Side-chain replacements in a minibinder directed at an IclR-type helix-turn-helix protein

A strand glutamate, with both its backbone and its charged side chain open to a partner, lay at the centre of the site examined here. The target was an HTH iclR-type domain-containing protein from Chloroflexota. All structures and outcomes described were computed, and binding was never measured.

Target sequence: MAFWHSKQEERELMDQLIRQNPGIRPAELARLLGVHRATVLRRLPSMEEAGYLYSEDERGGLYPFKRIR

Starting binder, 92 residues: NELPFRFPFSDRRLLRRLLRRIGSPREQKRAIRELARQIRREFERNGLRRVELNLEVSTRAGSLRVRLIAEPQLDEQGNPVIVVLFEEAEIV

Predicted starting complex, target first:
């Protein structure tokens, strides 16, 4: 069951799921969030704009990324 | 004994927009796999070291030209991975 969230709460939940499941693929992440895969793919660029950085492996598994300046 | 690759997408203005222009998610993944193949070939020829590369991948949208840095690093479990940092990218 999906609940209404602010955009920031949605980002934090998605970031938490990726951090808890390193290598998670967008389809599985969508399933855990209760959204379509396309929604996850749309959110990833906006997550980067908000400062949540990720890398992906060759099969599309997601990992937290930290850029050192 | 293939080292896994990581492709950070931290450069929002270049990489994110270019990948969408390649086409479907399947086509985007195909382009990423081809880049990975070319980088692996470089390491097979020259050894495991940080390198700067100028690469080109054919796509349906044109040639994807990238300048990148490929750097061996350790993952979360201490195993080696190759992190690929994109410095410039364009479709021509």
């Amino acid at each position: 069951m999906a609940f209404w969230h602010s955009k920031q709460e949605e980002r934090e939940l998605m970031d938490q799921l990726i951090r808890q499941n390193p290598g998670i693929r967008p389809a599985e992440l969508a399933r855990l969030l209760g959204v379509h895969r396309a929604t996850v793919l749309r959110r990833l660029p906006s997550m980067e704009e908000a400062g949540y950085l990720y890398s992906e492996d060759e099969r599309g598994g997601l990992y937290p990324f930290k850029r050192i300046r | 004994n293939e080292l896994p690759f990581r492709f950070p997408f931290s450069d929002r203005r270049l990489l994110r927009r270019l990948l969408r222009r390649i086409g479907s998610p399947r086509e985007q993944k195909r382009a990423i796999r081809e880049l990975a193949r070319q980088i692996r070939r470089e390491f097979e020829r020259n050894g495991l070291r940080r390198v700067e590369l100028n690469l080109e991948v054919s796509t349906r949208a044109g040639s994807l030209r990238v300048r990148l840095i490929a750097e061996p690093q350790l993952d979360e479990q201490g195993n080696p991975v190759i992190v690929v940092l994109f410095e410039e990218a364009e479709i021509v």

In the starting complex, binder Phe7 and Phe9 formed main-chain hydrogen bonds with that glutamate, Glu56, and with target Tyr54, respectively. Each round altered the best design then available, termed the template.

1. The first round combined F9D+R12L+A36V. Besides its backbone bond, binder Phe9 in the first helix rested against target Glu56, whereas Arg12 and Ala36 had no lasting contact. The variant was predicted to bind worse and was set aside. It could not be placed reliably; an aspartate may have been repelled by target Glu48 and Glu56, although its effect was not isolated.

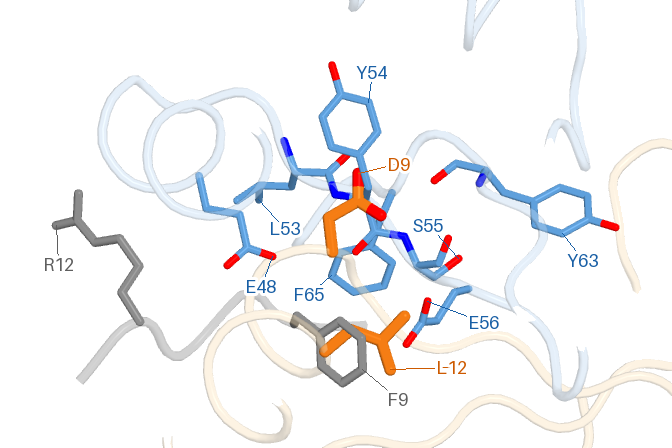
F9D and R12L laid onto the earlier pose near target Glu48, Tyr54 and Glu56, with old side chains gray, new ones orange and target residues blue. Each close-up shows one of several predicted models, with close polar atoms joined by dashes; the text goes by what most predictions agree on, which may be fewer bonds.

2. F5Y+R6Y+F7R altered the binder's first strand, where Phe5 touched target Glu58, Arg6 lay against target Tyr63 and Phe7 paired with the Glu56 backbone. The calculation disfavored the set, and the template stood. No dependable binding mode emerged, perhaps because three adjacent replacements disturbed the strand pairing.

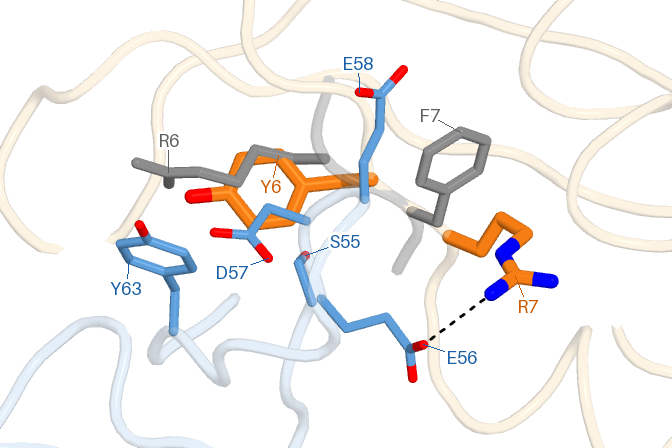
R6Y and F7R beside target Glu56, Glu58 and Tyr63.

3. F5V+F9R+L68A replaced the binder phenylalanines touching target Glu58 and Glu56, together with a third-strand leucine that had no regular partner. The result was a predicted gain, and this became the template. Arg9 kept the backbone bond, lay along target Leu44, Tyr54 and Glu56, and formed salt bridges with Glu48 and Glu56. Val5 only grazed the target, and Ala68 made no stable contact. Charge complementarity offered a plausible explanation, but any of the three replacements could have contributed.

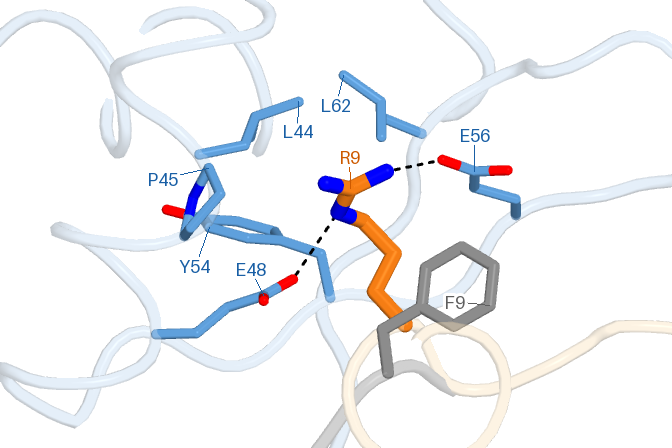
F9R among target Leu44, Glu48, Tyr54 and Glu56.

4. R12M changed a first-helix arginine that, in this template, leaned on target Glu56 and formed a salt bridge with it. The replacement was computed to be favorable and was carried forward. Met12 retained the packing without the ion pair. With binder Arg9 and Arg16 nearby, a neutral, flexible side chain may have relieved crowding of positive charge around Glu56.

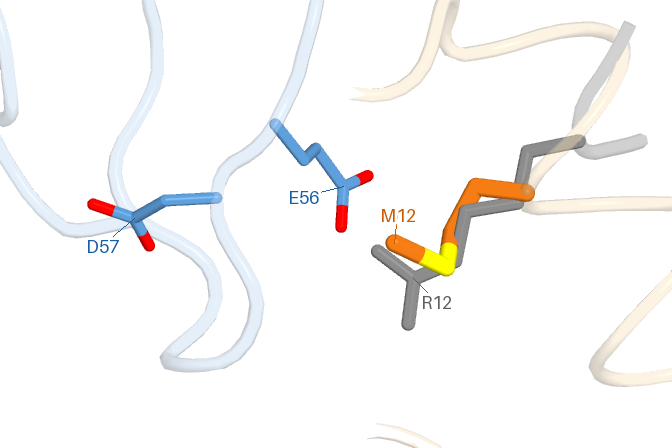
R12M next to target Glu56 and Asp57.

5. R9A+R16E+E76R involved binder Arg9, which bridged target Glu48 and Glu56; Arg16, also paired with Glu56; and loop residue Glu76, which touched target Pro22. A large predicted loss left the template unchanged. Ala9 kept the backbone bond and contact with Glu56 but no salt bridges, and binder Arg13 switched from Glu48 to Glu56. Glu16 now sat near target Glu56 and Arg76 near target Arg19, so like-charge repulsion probably added to the cost.

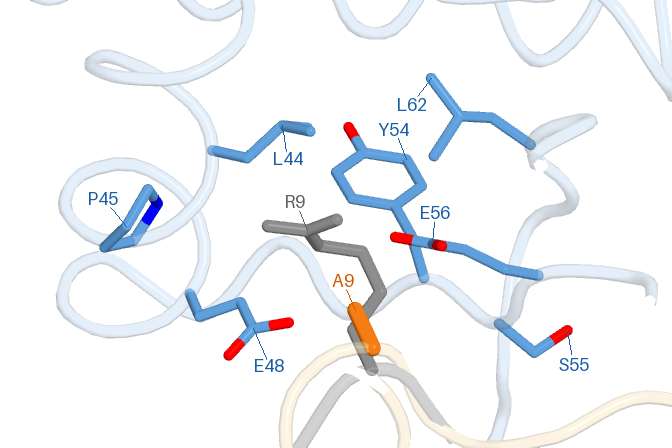
R9A with target Leu44, Glu48, Tyr54 and Glu56.

6. In R9W+M12H+A36N, the bridging Arg9 was exchanged along with Met12, which contacted target Glu56, and second-helix Ala36, by now against target Glu58. This design was predicted to bind far worse and was dropped. Trp9 reached target Leu44, while His12 and Asn36 hydrogen-bonded to Glu56 and Glu58, respectively. The new contacts apparently did not compensate for the salt bridges lost from binder positions 9 and 13.

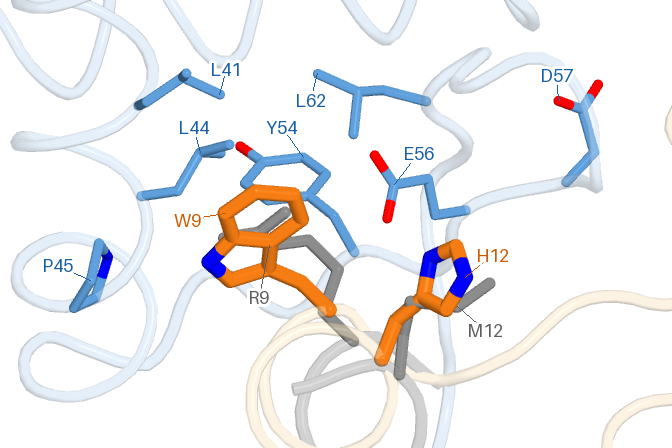
R9W and M12H near target Leu44, Tyr54 and Glu56.

7. R9Q+R13F+A36R replaced the binder arginines paired with target Glu48 and the alanine beside target Glu58. The calculation strongly disfavored the combination, and it was not kept. Gln9 hydrogen-bonded to target Glu56, Phe13 met Pro45, and Arg36 bonded to the Asp57 backbone, but binder Ile32 and Arg33 left Glu58. Likely costs were the unpaired Glu48 and a bulky residue 36 displacing its helical neighbours.

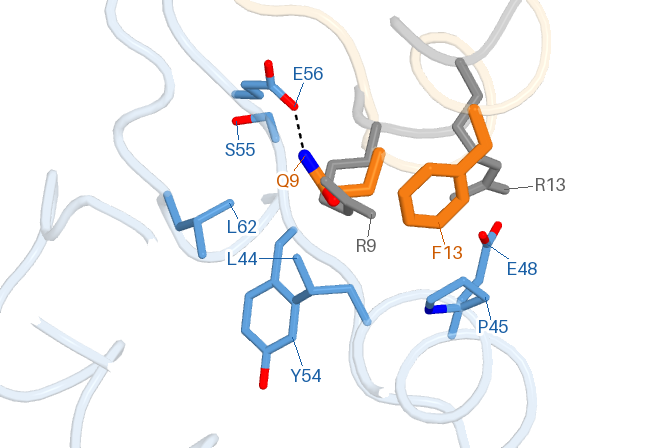
R9Q and R13F facing target Pro45, Glu48 and Glu56.

8. R9E+R40Q acted on the salt bridges from binder Arg9 to target Glu48 and Glu56, and from second-helix Arg40 to target Glu58. The pair was expected to hurt severely, so the template remained. The binder's position became uncertain, as might follow from removing positive charges and presenting a carboxylate to an acidic surface.

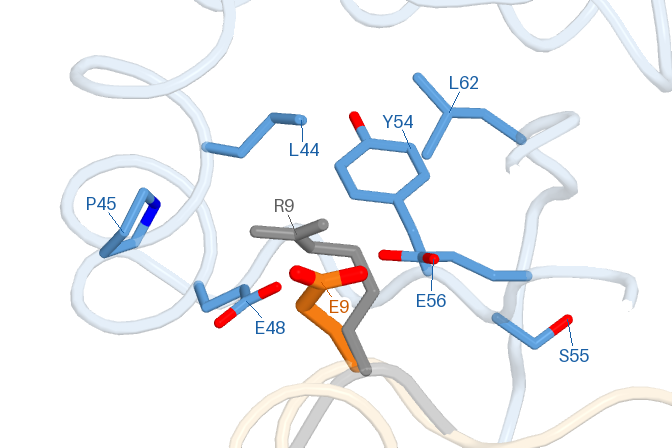
R9E laid onto the earlier pose, with target Glu48, Tyr54 and Glu56.

9. Before A36K+R40H+E76Y, binder Ala36 touched target Glu58, Arg40 formed an ion pair with it, and Glu76 rested on target Pro22. Computed to be highly unfavorable, the variant was discarded. No trustworthy complex was obtained. Histidine, shorter and mostly neutral, would substitute poorly for Arg40, and lysine may have crowded position 36.

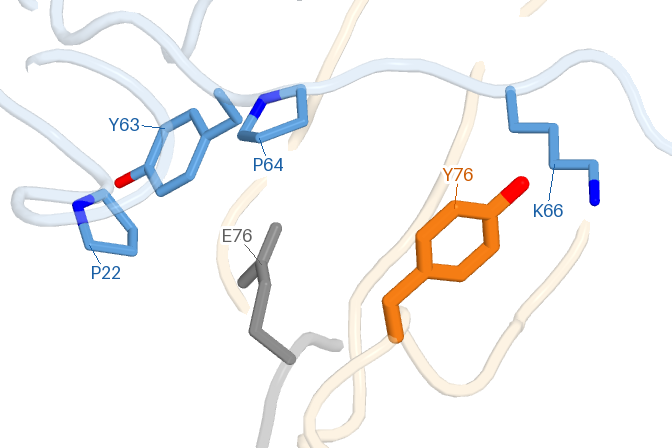
E76Y laid onto the earlier pose near target Pro22, Tyr63 and Lys66.

10. R6Y+I32S exchanged the binder's strand arginine on target Tyr63 and its second-helix isoleucine on target Glu58. Predicted binding was far worse, and neither was retained. Without a reliable pose the cause stayed open, although serine would offer less packing surface than isoleucine, and Tyr6 had also accompanied the loss in round 2.

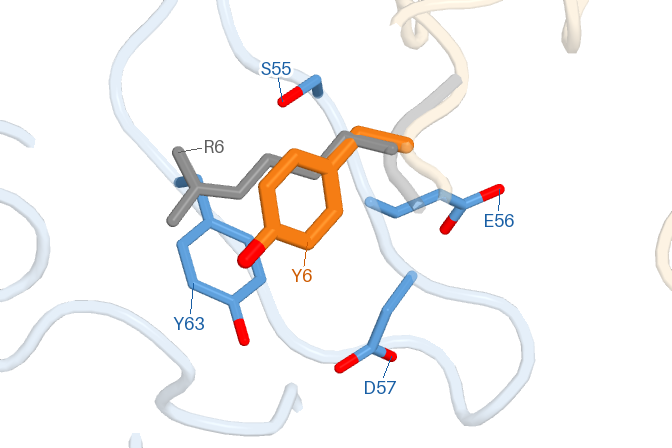
R6Y alongside target Asp57 and Tyr63.

11. The single replacement L85R concerned a leucine on the binder's fourth strand that only brushed target Arg67. It brought a large predicted loss and was rejected. The binder no longer had a well-defined placement, which so faint a contact hardly explained. Repulsion from Arg67 or disturbance of the binder's own fold were possible causes.

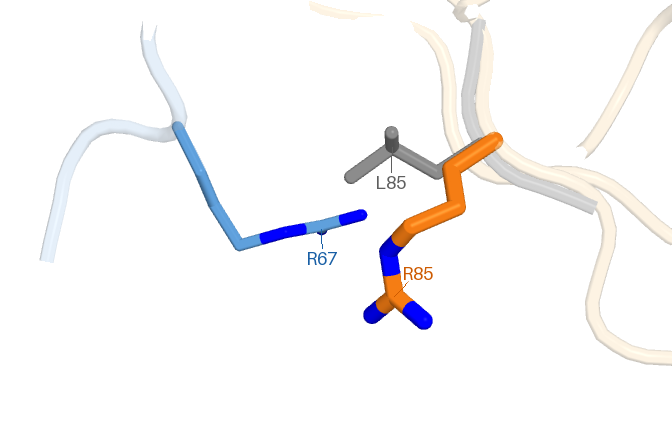
L85R laid onto the earlier pose beside target Arg67.

12. P8S+M12R replaced first-strand Pro8, which sat against target Phe65, and Met12, which lay on target Glu56. The calculation weighed heavily against the pair, and the template was kept. No convincing arrangement was found. Restoring Arg12 reversed the favorable step of round 4, and serine presumably gave up both proline's rigidity and its fit against an aromatic ring.

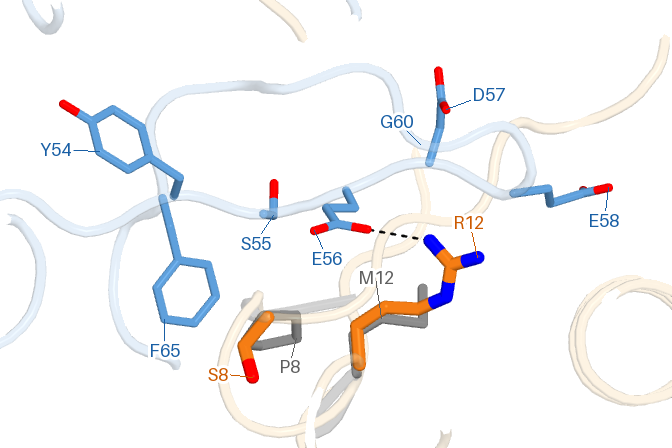
P8S and M12R with target Tyr54, Glu56 and Phe65.

13. M12Q+E76D altered the binder methionine on target Glu56 and the loop glutamate on target Pro22. These replacements were expected to hurt and were not adopted. Gln12 scarcely reached Glu56, the shorter Asp76 lost its contact, and binder Arg13 no longer paired with target Glu48. Several small losses of contact may have accumulated.

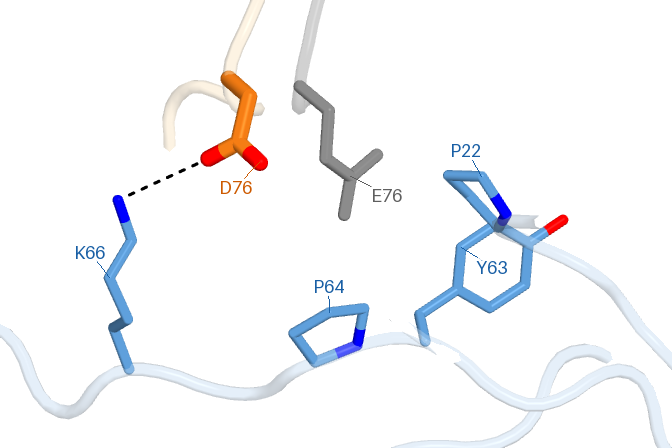
E76D near target Pro22, Tyr63 and Lys66.

14. R9S+N54E replaced binder Arg9, with its broad packing and salt bridges to target Glu48 and Glu56, and binder Asn54, a second-strand residue without persistent target contact. The calculation favored this variant, which became the template. Ser9 preserved the backbone bond to target Tyr54 and hydrogen-bonded to Glu56. Binder Arg13, still paired with Glu48, gained contact with target Pro45, while binder Glu76 left Pro22. A small polar residue may have given Arg13 room to settle, but the new Glu54, although not in steady contact, could also have contributed.

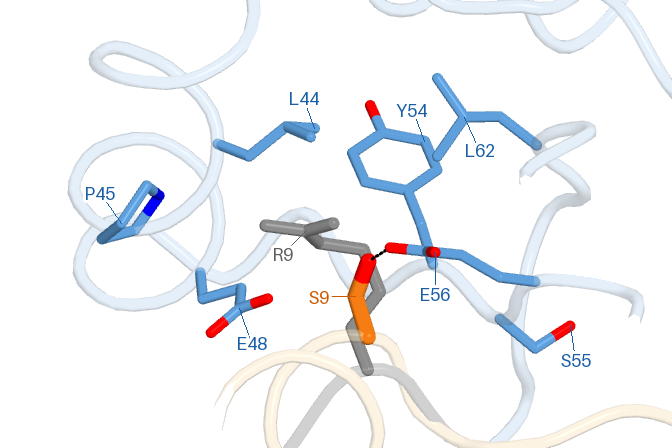
R9S among target Pro45, Glu48, Tyr54 and Glu56.

15. P8H changed only the binder proline lying against target Phe65. It was computed to be unfavorable, and proline stayed. His8 still touched Phe65, so the contacts did not explain the difference; proline's restricted backbone may have helped hold the neighbouring main-chain bonds in register.

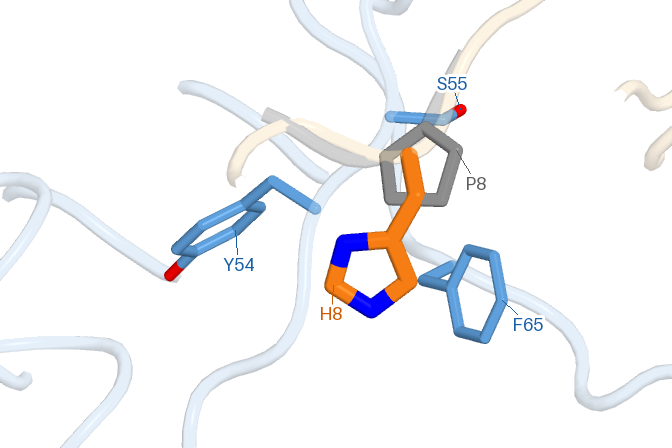
P8H beside target Tyr54 and Phe65.

16. S9Y+R33Q+Q73I involved binder Ser9, bonded to target Tyr54 and Glu56; Arg33, against target Glu58 but near the like-charged Arg59; and third-strand Gln73, on target Ile68. The variant was predicted to bind worse, leaving the template in place. Tyr9 spread across target Leu44, Pro45 and Glu48, yet the hydrogen bond to Glu56 and binder Arg13's salt bridge disappeared, and Ile73 made no lasting contact. The ring possibly obstructed Arg13's approach to Glu48.

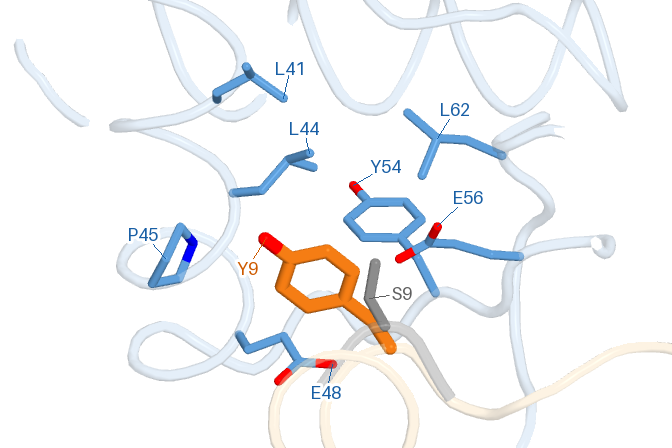
S9Y with target Leu44, Pro45, Glu48 and Glu56.

The best design was that of round 14, which carried F5V+F9S+R12M+N54E+L68A relative to the start and was predicted to bind far better than it.

Final sequence: NELPVRFPSSDMRLLRRLLRRIGSPREQKRAIRELARQIRREFERNGLRRVELELEVSTRAGSLRVRAIAEPQLDEQGNPVIVVLFEEAEIV

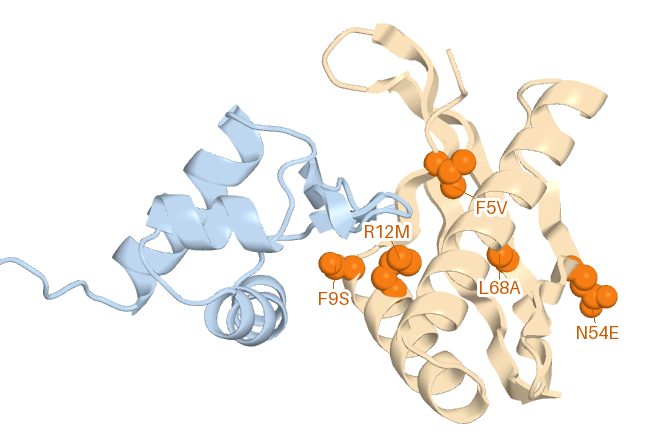
The whole final complex, with the target pale blue, the binder pale orange and side chains that differ from the start as orange spheres.

Overall, the predictions favored a binder whose positions 7 and 9 paired with the backbone of target Glu56 and Tyr54, with Pro8 against target Phe65 and Arg6 against Tyr63. Around this segment they favored arginines matched to the target's glutamates: Arg13 to Glu48, Arg16 to Glu56 and Arg40 to Glu58, the last supported by nonpolar Ile32 and a small Ala36. Designs fared best with serine at position 9, followed by arginine, although that position was never varied alone. More positive charge was not always preferred, since methionine outranked arginine at position 12, as did leucine at 85. The features to avoid, inferred mostly from combined replacements, were acidic residues at binder positions 9 and 16, aromatic rings at 9, larger side chains at 36, removal of Pro8, and changes that separated Arg13 from target Glu48.